The binder, an antibody Fv, covers a patch of β-strands and adjoining loops on a DUF7435 domain-containing protein from Fromanvirus. This surface mixes aromatic, aliphatic and polar side chains.

Target sequence: MSAMSRIATTLELDWHEQEDGYYHRSGKWALVWPQVGEDLGLFFNPTRAENGWIFQRRTDLISAVDYVERIER

Starting heavy and light chains: VH: EVQLVESGGGVVQPGRSLRLSCAASGFTFSDYNMHWVRQAPGKGLEWVAVIWNSGRFKYYADSVKGRFTISRDNSKSTLYLQMNNLRAEDTAVYYCARPHHPQKWDTGSYGSGLAYWGQGTLVTVSS VL: QSVLTQPPSVSAAPGQKVTISCSGSSSITDDDVISWYQQLPGTAPKLLIYDNDERPSGIPDRFSGSKSGTSATLGITGLQTGDEADYYCGTWDISQQAGVFGGGTKLTVL

Numbering is sequential along each chain and follows no antibody scheme. Every structure and effect on binding described here is computed, and none is measured. The starting design, which is the first lead, has no reliably modelled pose.

## Mutant 1: CDR-H2

Heavy p.Trp52Met replaces a tryptophan whose contacts are unknown for lack of a pose. From the prediction, it would seem that the change leaves affinity higher. Met52 rests against target Phe43, perhaps because a flexible side chain fits where a rigid indole does not. This mutant becomes the current lead.

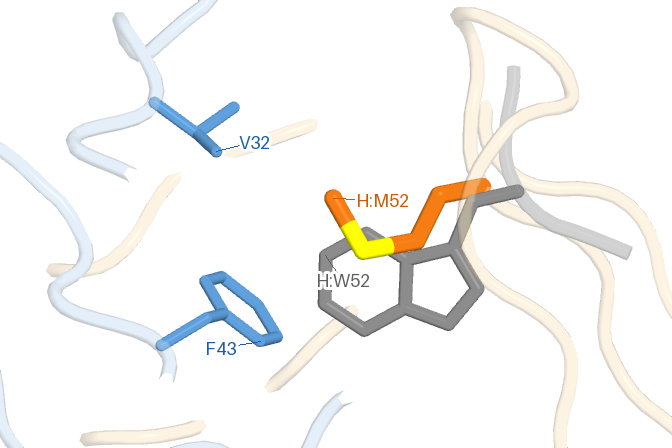
Heavy p.Trp52Met near target Val32 and Phe43, with the old side chain gray, the new one orange and target residues blue. Each close-up shows one of several predicted models, with close polar atoms joined by dashes; the text counts only contacts that most of the models share.

## Mutant 2: CDR-H2 and CDR-H3

The changes are heavy p.Arg56Phe + p.Lys104Ser + p.Asp106Phe. Arg56 forms salt bridges with target Glu19 and Asp20, and both hydrogen-bonds to and lies against target Tyr23. Lys104 touches target Val36, while Asp106 sits near the like-charged target Asp39 and makes a backbone hydrogen bond with target Arg58. Relative to the current lead, predicted binding deteriorates sharply. No dependable pose remains. Losing the salt bridges may contribute, but the three effects cannot be separated.

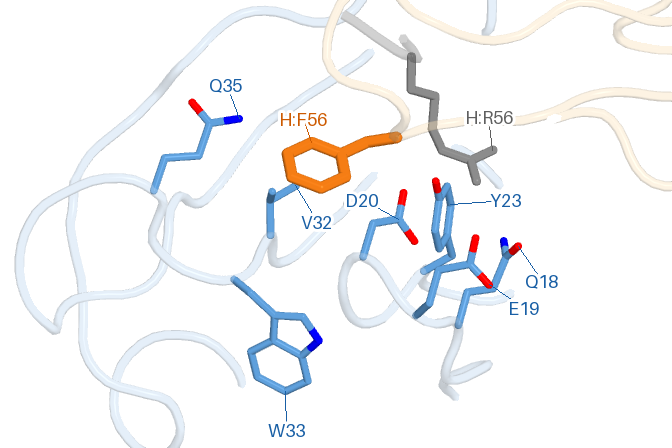
Heavy p.Arg56Phe near target Glu19, Asp20 and Tyr23.

## Mutant 3: CDR-H3

Heavy p.Gly108Val adds a side chain where there is no steady target contact. Calculations indicate that it is roughly neutral toward complex formation. Val108 also finds no lasting partner, although heavy Trp105 gains a hydrogen bond to the backbone of target Trp33. The change is not kept.

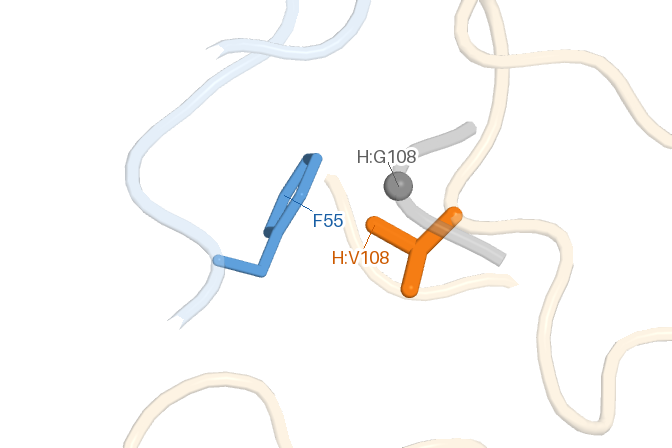
Heavy p.Gly108Val near target Phe55.

## Mutant 4: CDR-H2 and CDR-H3

In heavy p.Phe57Met + p.Pro102Gln, the original phenylalanine packs against target Val32, Phe43 and Trp53, and the proline against target Gln35 and Val36. The pair is expected to weaken the complex. The pose becomes uncertain, possibly through loss of aromatic packing, loop rigidity or both.

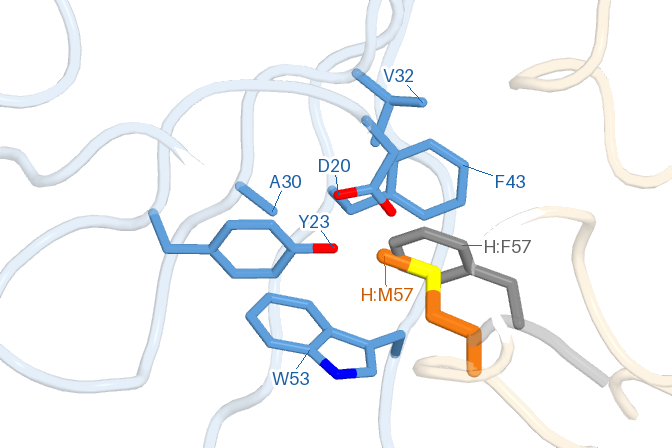
Heavy p.Phe57Met among target Val32, Phe43 and Trp53.

## Mutant 5: CDR-H2

Heavy p.Arg56Tyr alters only the arginine that pairs with target Glu19 and Asp20 and contacts target Tyr23. In short, the model suggests much worse binding. It cannot place the mutant reliably, which implies that a neutral ring is no substitute for a positive charge beside this acidic loop.

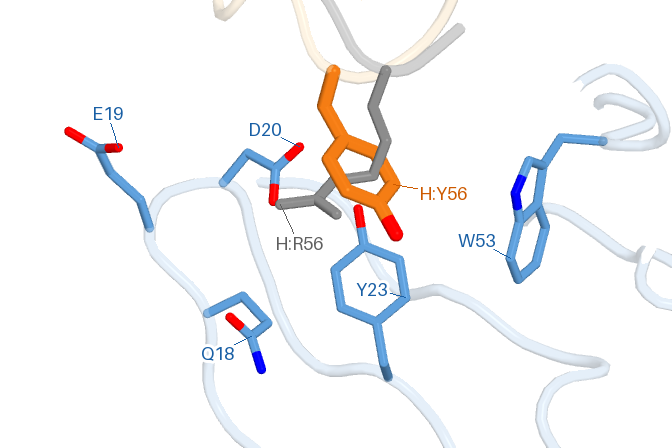
Heavy p.Arg56Tyr near target Glu19, Asp20 and Tyr23.

## Mutant 6: CDR-H2 and CDR-H3

Heavy p.Asn53Tyr + p.Pro102Tyr replaces an asparagine that grazes target Gln35 and the proline lying on target Gln35 and Val36. The mutant behaves in the model as a severely compromised binder. It has no settled pose. Both mutants lacking Pro102 fare poorly, though neither isolates that position.

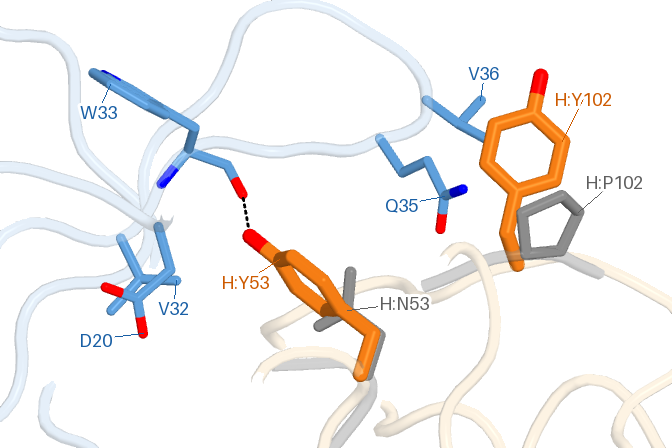
Heavy p.Asn53Tyr + p.Pro102Tyr near target Gln35 and Val36.

## Mutant 7: CDR-H3

Heavy p.Asp106Leu + p.Thr107Leu removes the aspartate near target Asp39 and Arg58, along with a threonine that brushes that arginine. It would seem that the pair leaves predicted affinity far lower. The pose is unresolved; two leucines may suit these charged surroundings poorly.

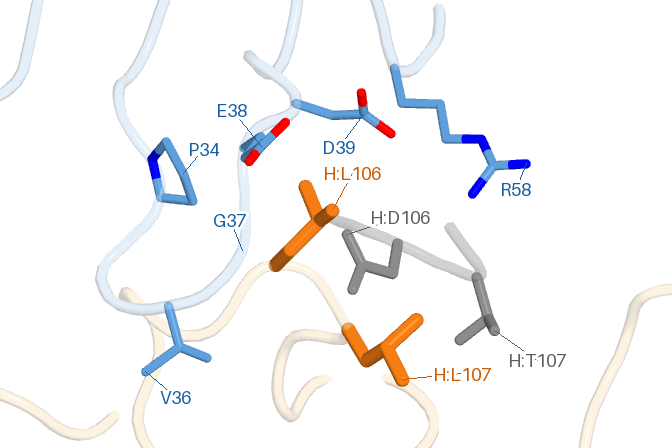
Heavy p.Asp106Leu + p.Thr107Leu, overlaid on the earlier pose, near target Asp39 and Arg58.

## Mutant 8: CDR-H2

Heavy p.Phe57Tyr adds a hydroxyl to the ring that sits among target Val32, Phe43 and Trp53. Against the current lead, computed binding deteriorates greatly. No reliable pose emerges, and a polar group is plausibly costly in this hydrophobic cluster.

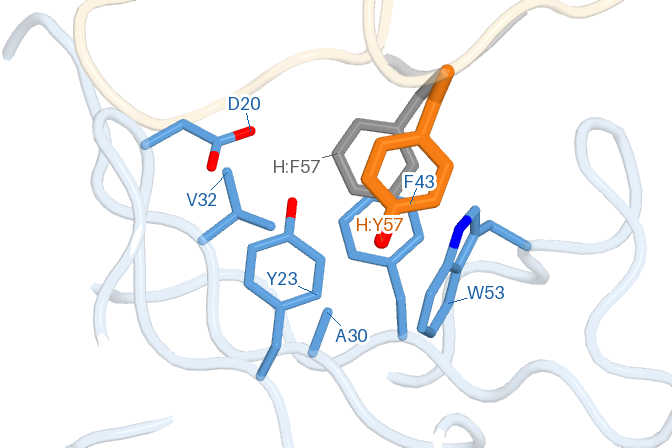
Heavy p.Phe57Tyr, overlaid on the earlier pose, among target Val32, Phe43 and Trp53.

## Mutant 9: CDR-H3

Heavy p.Asp106Leu alone removes the charge near target Asp39, at the residue sharing a backbone hydrogen bond with target Arg58. Calculations indicate that it strongly disfavors complex formation. The pose is again undefined, so this change suffices to account for mutant 7. Despite the apparent repulsion, aspartate may support the loop's shape or complement target Arg58.

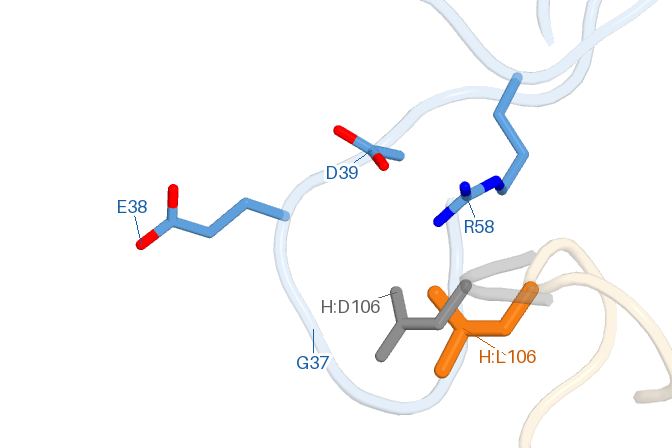
Heavy p.Asp106Leu near target Asp39 and Arg58.

## Mutant 10: CDR-H2 and CDR-H3

Heavy p.Asn53Ser + p.Tyr110Met alters two marginal contacts, Asn53 with target Gln35 and Tyr110 with target Phe43 and Phe55. The pair is expected to weaken the complex considerably. The model finds no consistent placement, and such light contacts do not explain the loss.

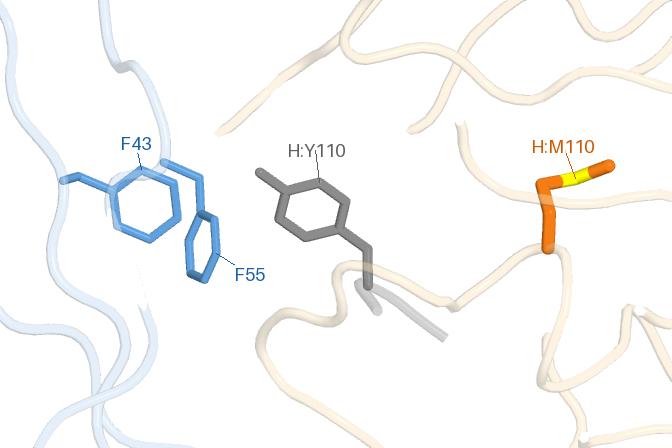
Heavy p.Tyr110Met, overlaid on the earlier pose, near target Phe43 and Phe55.

## Mutant 11: CDR-H1 and CDR-H2

Heavy p.Asp31Leu + p.Asn53Tyr changes two neighbors of target Gln35: Asp31 packs against it with a hydrogen bond, and Asn53 only skims it. The forecast, in brief, is better binding. Leu31 scarcely reaches the glutamine, but Tyr53 lies against target Asp20 and Gln35 and hydrogen-bonds to the backbone of target Trp33. These contacts may outweigh the lost bond, though neither change is isolated. Both enter the current lead.

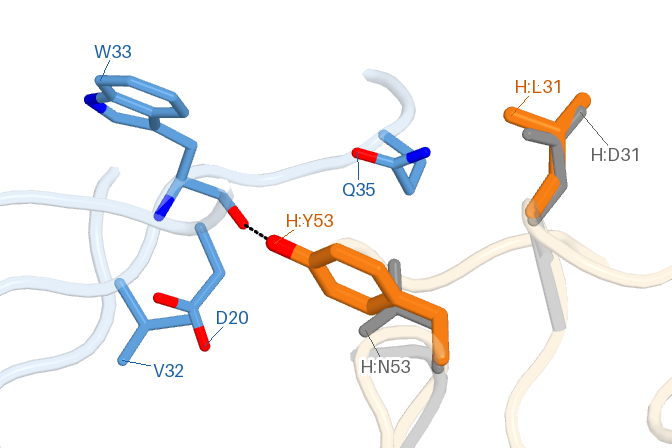
Heavy p.Asp31Leu + p.Asn53Tyr near target Asp20, Trp33 and Gln35.

## Mutant 12: CDR-H3

Heavy p.Gly108Phe replaces a glycine that now lightly touches target Phe55. The mutant behaves as a poorer binder in the calculation. Phe108 does pack against target Phe55, so contacts alone do not explain the result. Since valine was tolerated earlier, the larger ring may strain the loop.

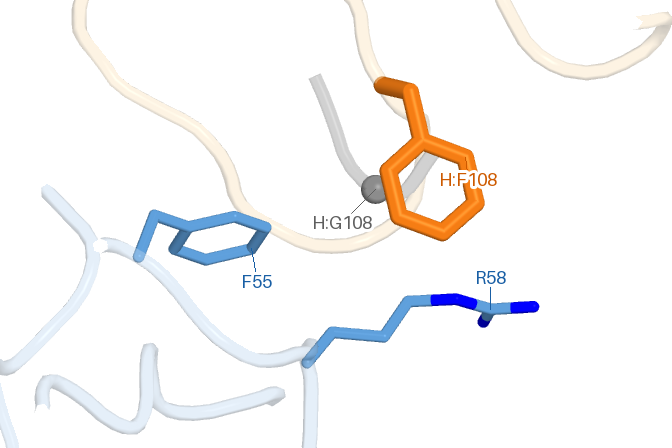
Heavy p.Gly108Phe near target Phe55 and Arg58.

## Mutant 13: CDR-H2

Heavy p.Tyr53Arg exchanges the tyrosine contacting target Asp20, Gln35 and the Trp33 backbone. It would seem that modelled affinity ends up much lower. No trustworthy pose is found. Although target acids are close, a long cation may fit badly here or repel heavy Arg56.

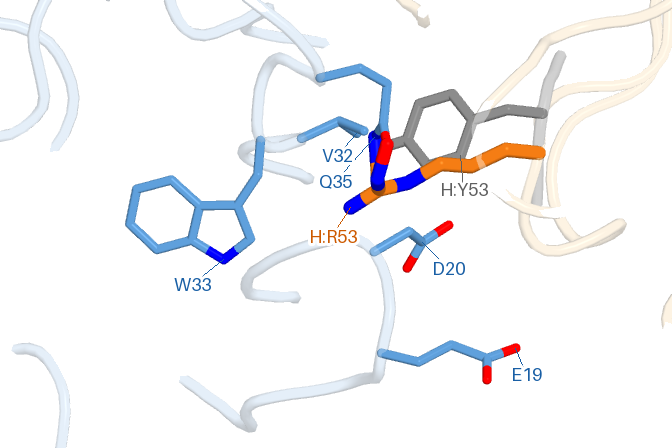
Heavy p.Tyr53Arg near target Asp20, Trp33 and Gln35.

## Mutant 14: CDR-H3

Heavy p.Gln103Gly strips the side chain from a residue that rests on target Gln35 and forms backbone-to-backbone hydrogen bonds with target Gln35 and Val36. Relative to the current lead, predicted binding falls steeply. The pose is lost. Glycine could make the same backbone bonds, so reduced packing or added flexibility is the likelier cause.

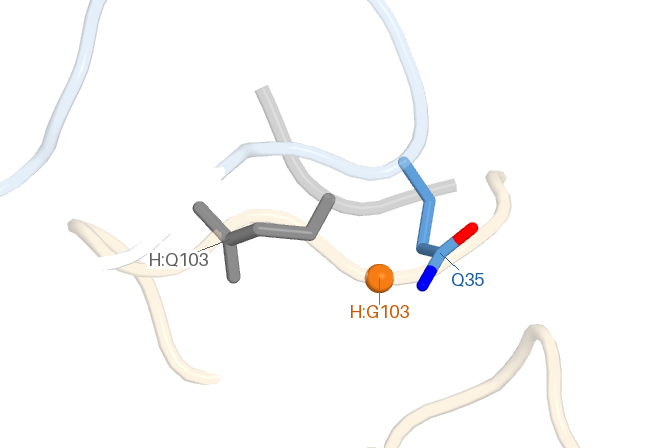
Heavy p.Gln103Gly near target Gln35.

## Mutant 15: CDR-H2

The changes are heavy p.Phe57Tyr + p.Tyr59Gln. Phe57 contacts target Tyr23, Val32, Phe43 and Trp53, and Tyr59 hydrogen-bonds to the backbone of target Trp53. Calculations indicate that the pair disfavors complex formation. Tyr57 keeps most of the packing and hydrogen-bonds to target Tyr23, while Gln59 only grazes target Trp53 and Ile54. The new bond apparently fails to repay the lost one, the cost of the hydroxyl, or both.

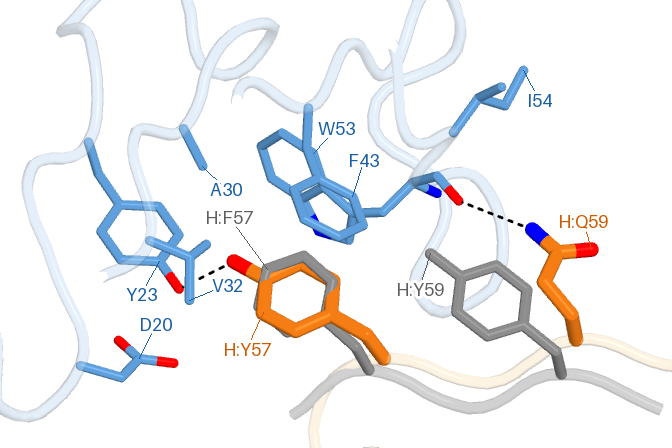
Heavy p.Phe57Tyr + p.Tyr59Gln near target Tyr23, Phe43 and Trp53.

## Mutant 16: CDR-H2 and CDR-H3

The changes are heavy p.Tyr53Thr + p.Arg56Lys + p.Tyr110Trp. Tyr53 contacts target Asp20, Trp33 and Gln35, Arg56 pairs with target Asp20, and Tyr110 leans on target Phe43. The combination is expected to strengthen the complex. Thr53 just reaches target Gln35, and Trp110 has no steady contact. Lys56 keeps the salt bridge and hydrogen-bonds to target Gln18. Heavy Met52 regains target Phe43, and heavy Gln103 hydrogen-bonds to the backbone of target Trp33. The loops may simply seat better, with no single change clearly responsible. All three carry forward.

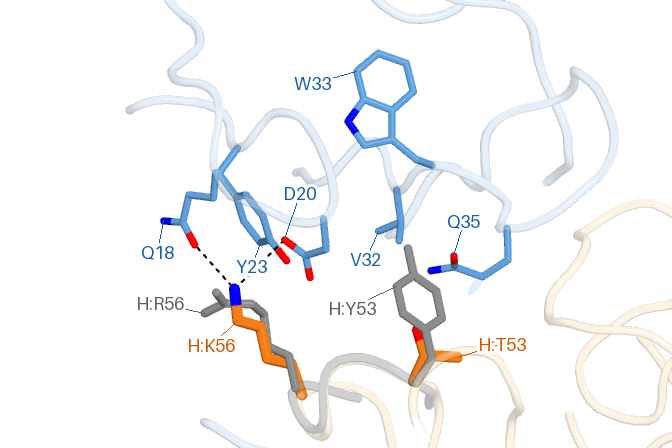
Heavy p.Tyr53Thr + p.Arg56Lys near target Gln18, Asp20 and Gln35.

## Mutant 17: CDR-H3

Heavy p.Thr107Pro replaces a threonine that now has no consistent target contact. The short version is a prediction of better binding. Pro107 packs against target Phe43 and heavy Asp106 against target Phe55, while heavy Trp105 gives up its contacts with target Val32 and Pro34. Proline may stiffen the loop in a shape that suits the aromatic surface. It joins the current lead.

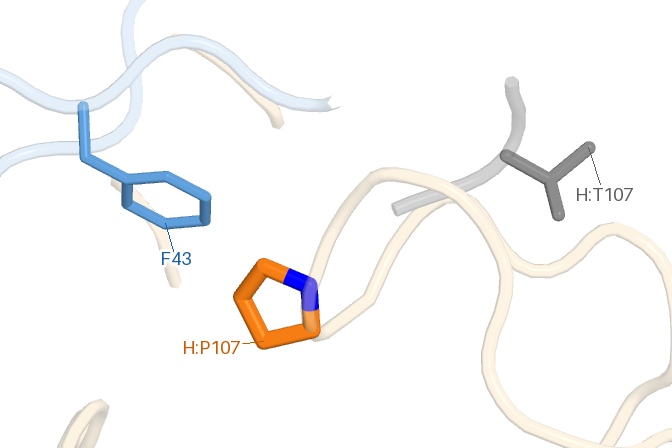
Heavy p.Thr107Pro near target Phe43, with the previous binder overlaid on the new pose.

## Mutant 18: CDR-H1, CDR-H2 and CDR-H3

The changes are heavy p.Leu31Ser + p.Lys56Arg + p.Trp110Tyr. Leu31 rests on target Gln35, Lys56 pairs with target Asp20, and Trp110 has no stable partner. The mutant behaves as an improved binder in the model. Ser31 keeps its contact, Tyr110 stays clear of the target, and Arg56 bridges both target Glu19 and Asp20. The second salt bridge is a plausible but unisolated cause. All three changes are kept.

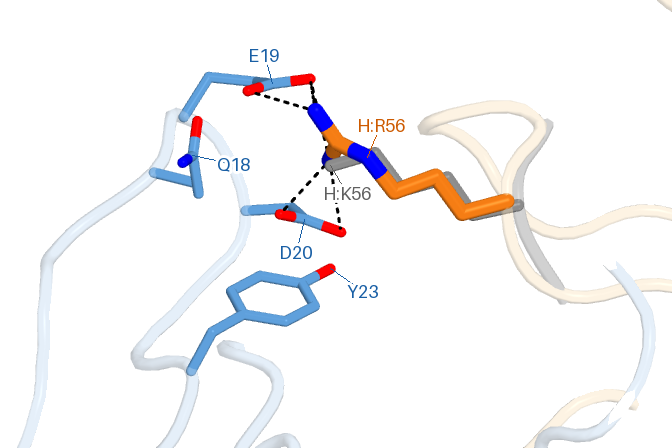
Heavy p.Lys56Arg near target Glu19 and Asp20.

## Final design and target preferences

Mutant 18 is the best design overall, with a confidently modelled interface and far better predicted binding than the start. Its net changes are heavy p.Asp31Ser + p.Trp52Met + p.Asn53Thr + p.Thr107Pro.

Final sequence: VH: EVQLVESGGGVVQPGRSLRLSCAASGFTFSSYNMHWVRQAPGKGLEWVAVIMTSGRFKYYADSVKGRFTISRDNSKSTLYLQMNNLRAEDTAVYYCARPHHPQKWDPGSYGSGLAYWGQGTLVTVSS VL: QSVLTQPPSVSAAPGQKVTISCSGSSSITDDDVISWYQQLPGTAPKLLIYDNDERPSGIPDRFSGSKSGTSATLGITGLQTGDEADYYCGTWDISQQAGVFGGGTKLTVL

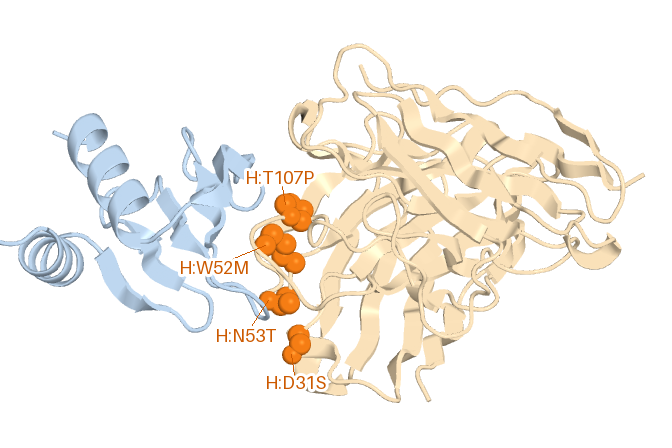
The final complex, with the target pale blue, the binder pale orange and side chains that differ from the start as orange spheres.

The predictions favor hydrophobic packing on the target's strands. Heavy Phe57 fits among target Tyr23, Ala30, Val32, Phe43 and Trp53, with heavy Met52 on target Phe43 and heavy Tyr59 bonding to the target Trp53 backbone. Heavy Trp105, Asp106 and Pro107 gather around target Phe55, as do light Ile94 and Gln97, although Trp105 and the light chain are untested.

At the target's loops, the predictions favor a positive charge at heavy 56 facing Glu19 and Asp20, with heavy Ser54 hydrogen-bonding to the latter. They also favor retaining heavy Pro102, Gln103 and Lys104 along target Trp33 to Val36, with the clearest evidence for Gln103.

In the heavy chain, they argue against aromatics at 56, tyrosine at 57, arginine at 53, glycine at 103, hydrophobic replacements for Asp106 and a bulky ring at 108.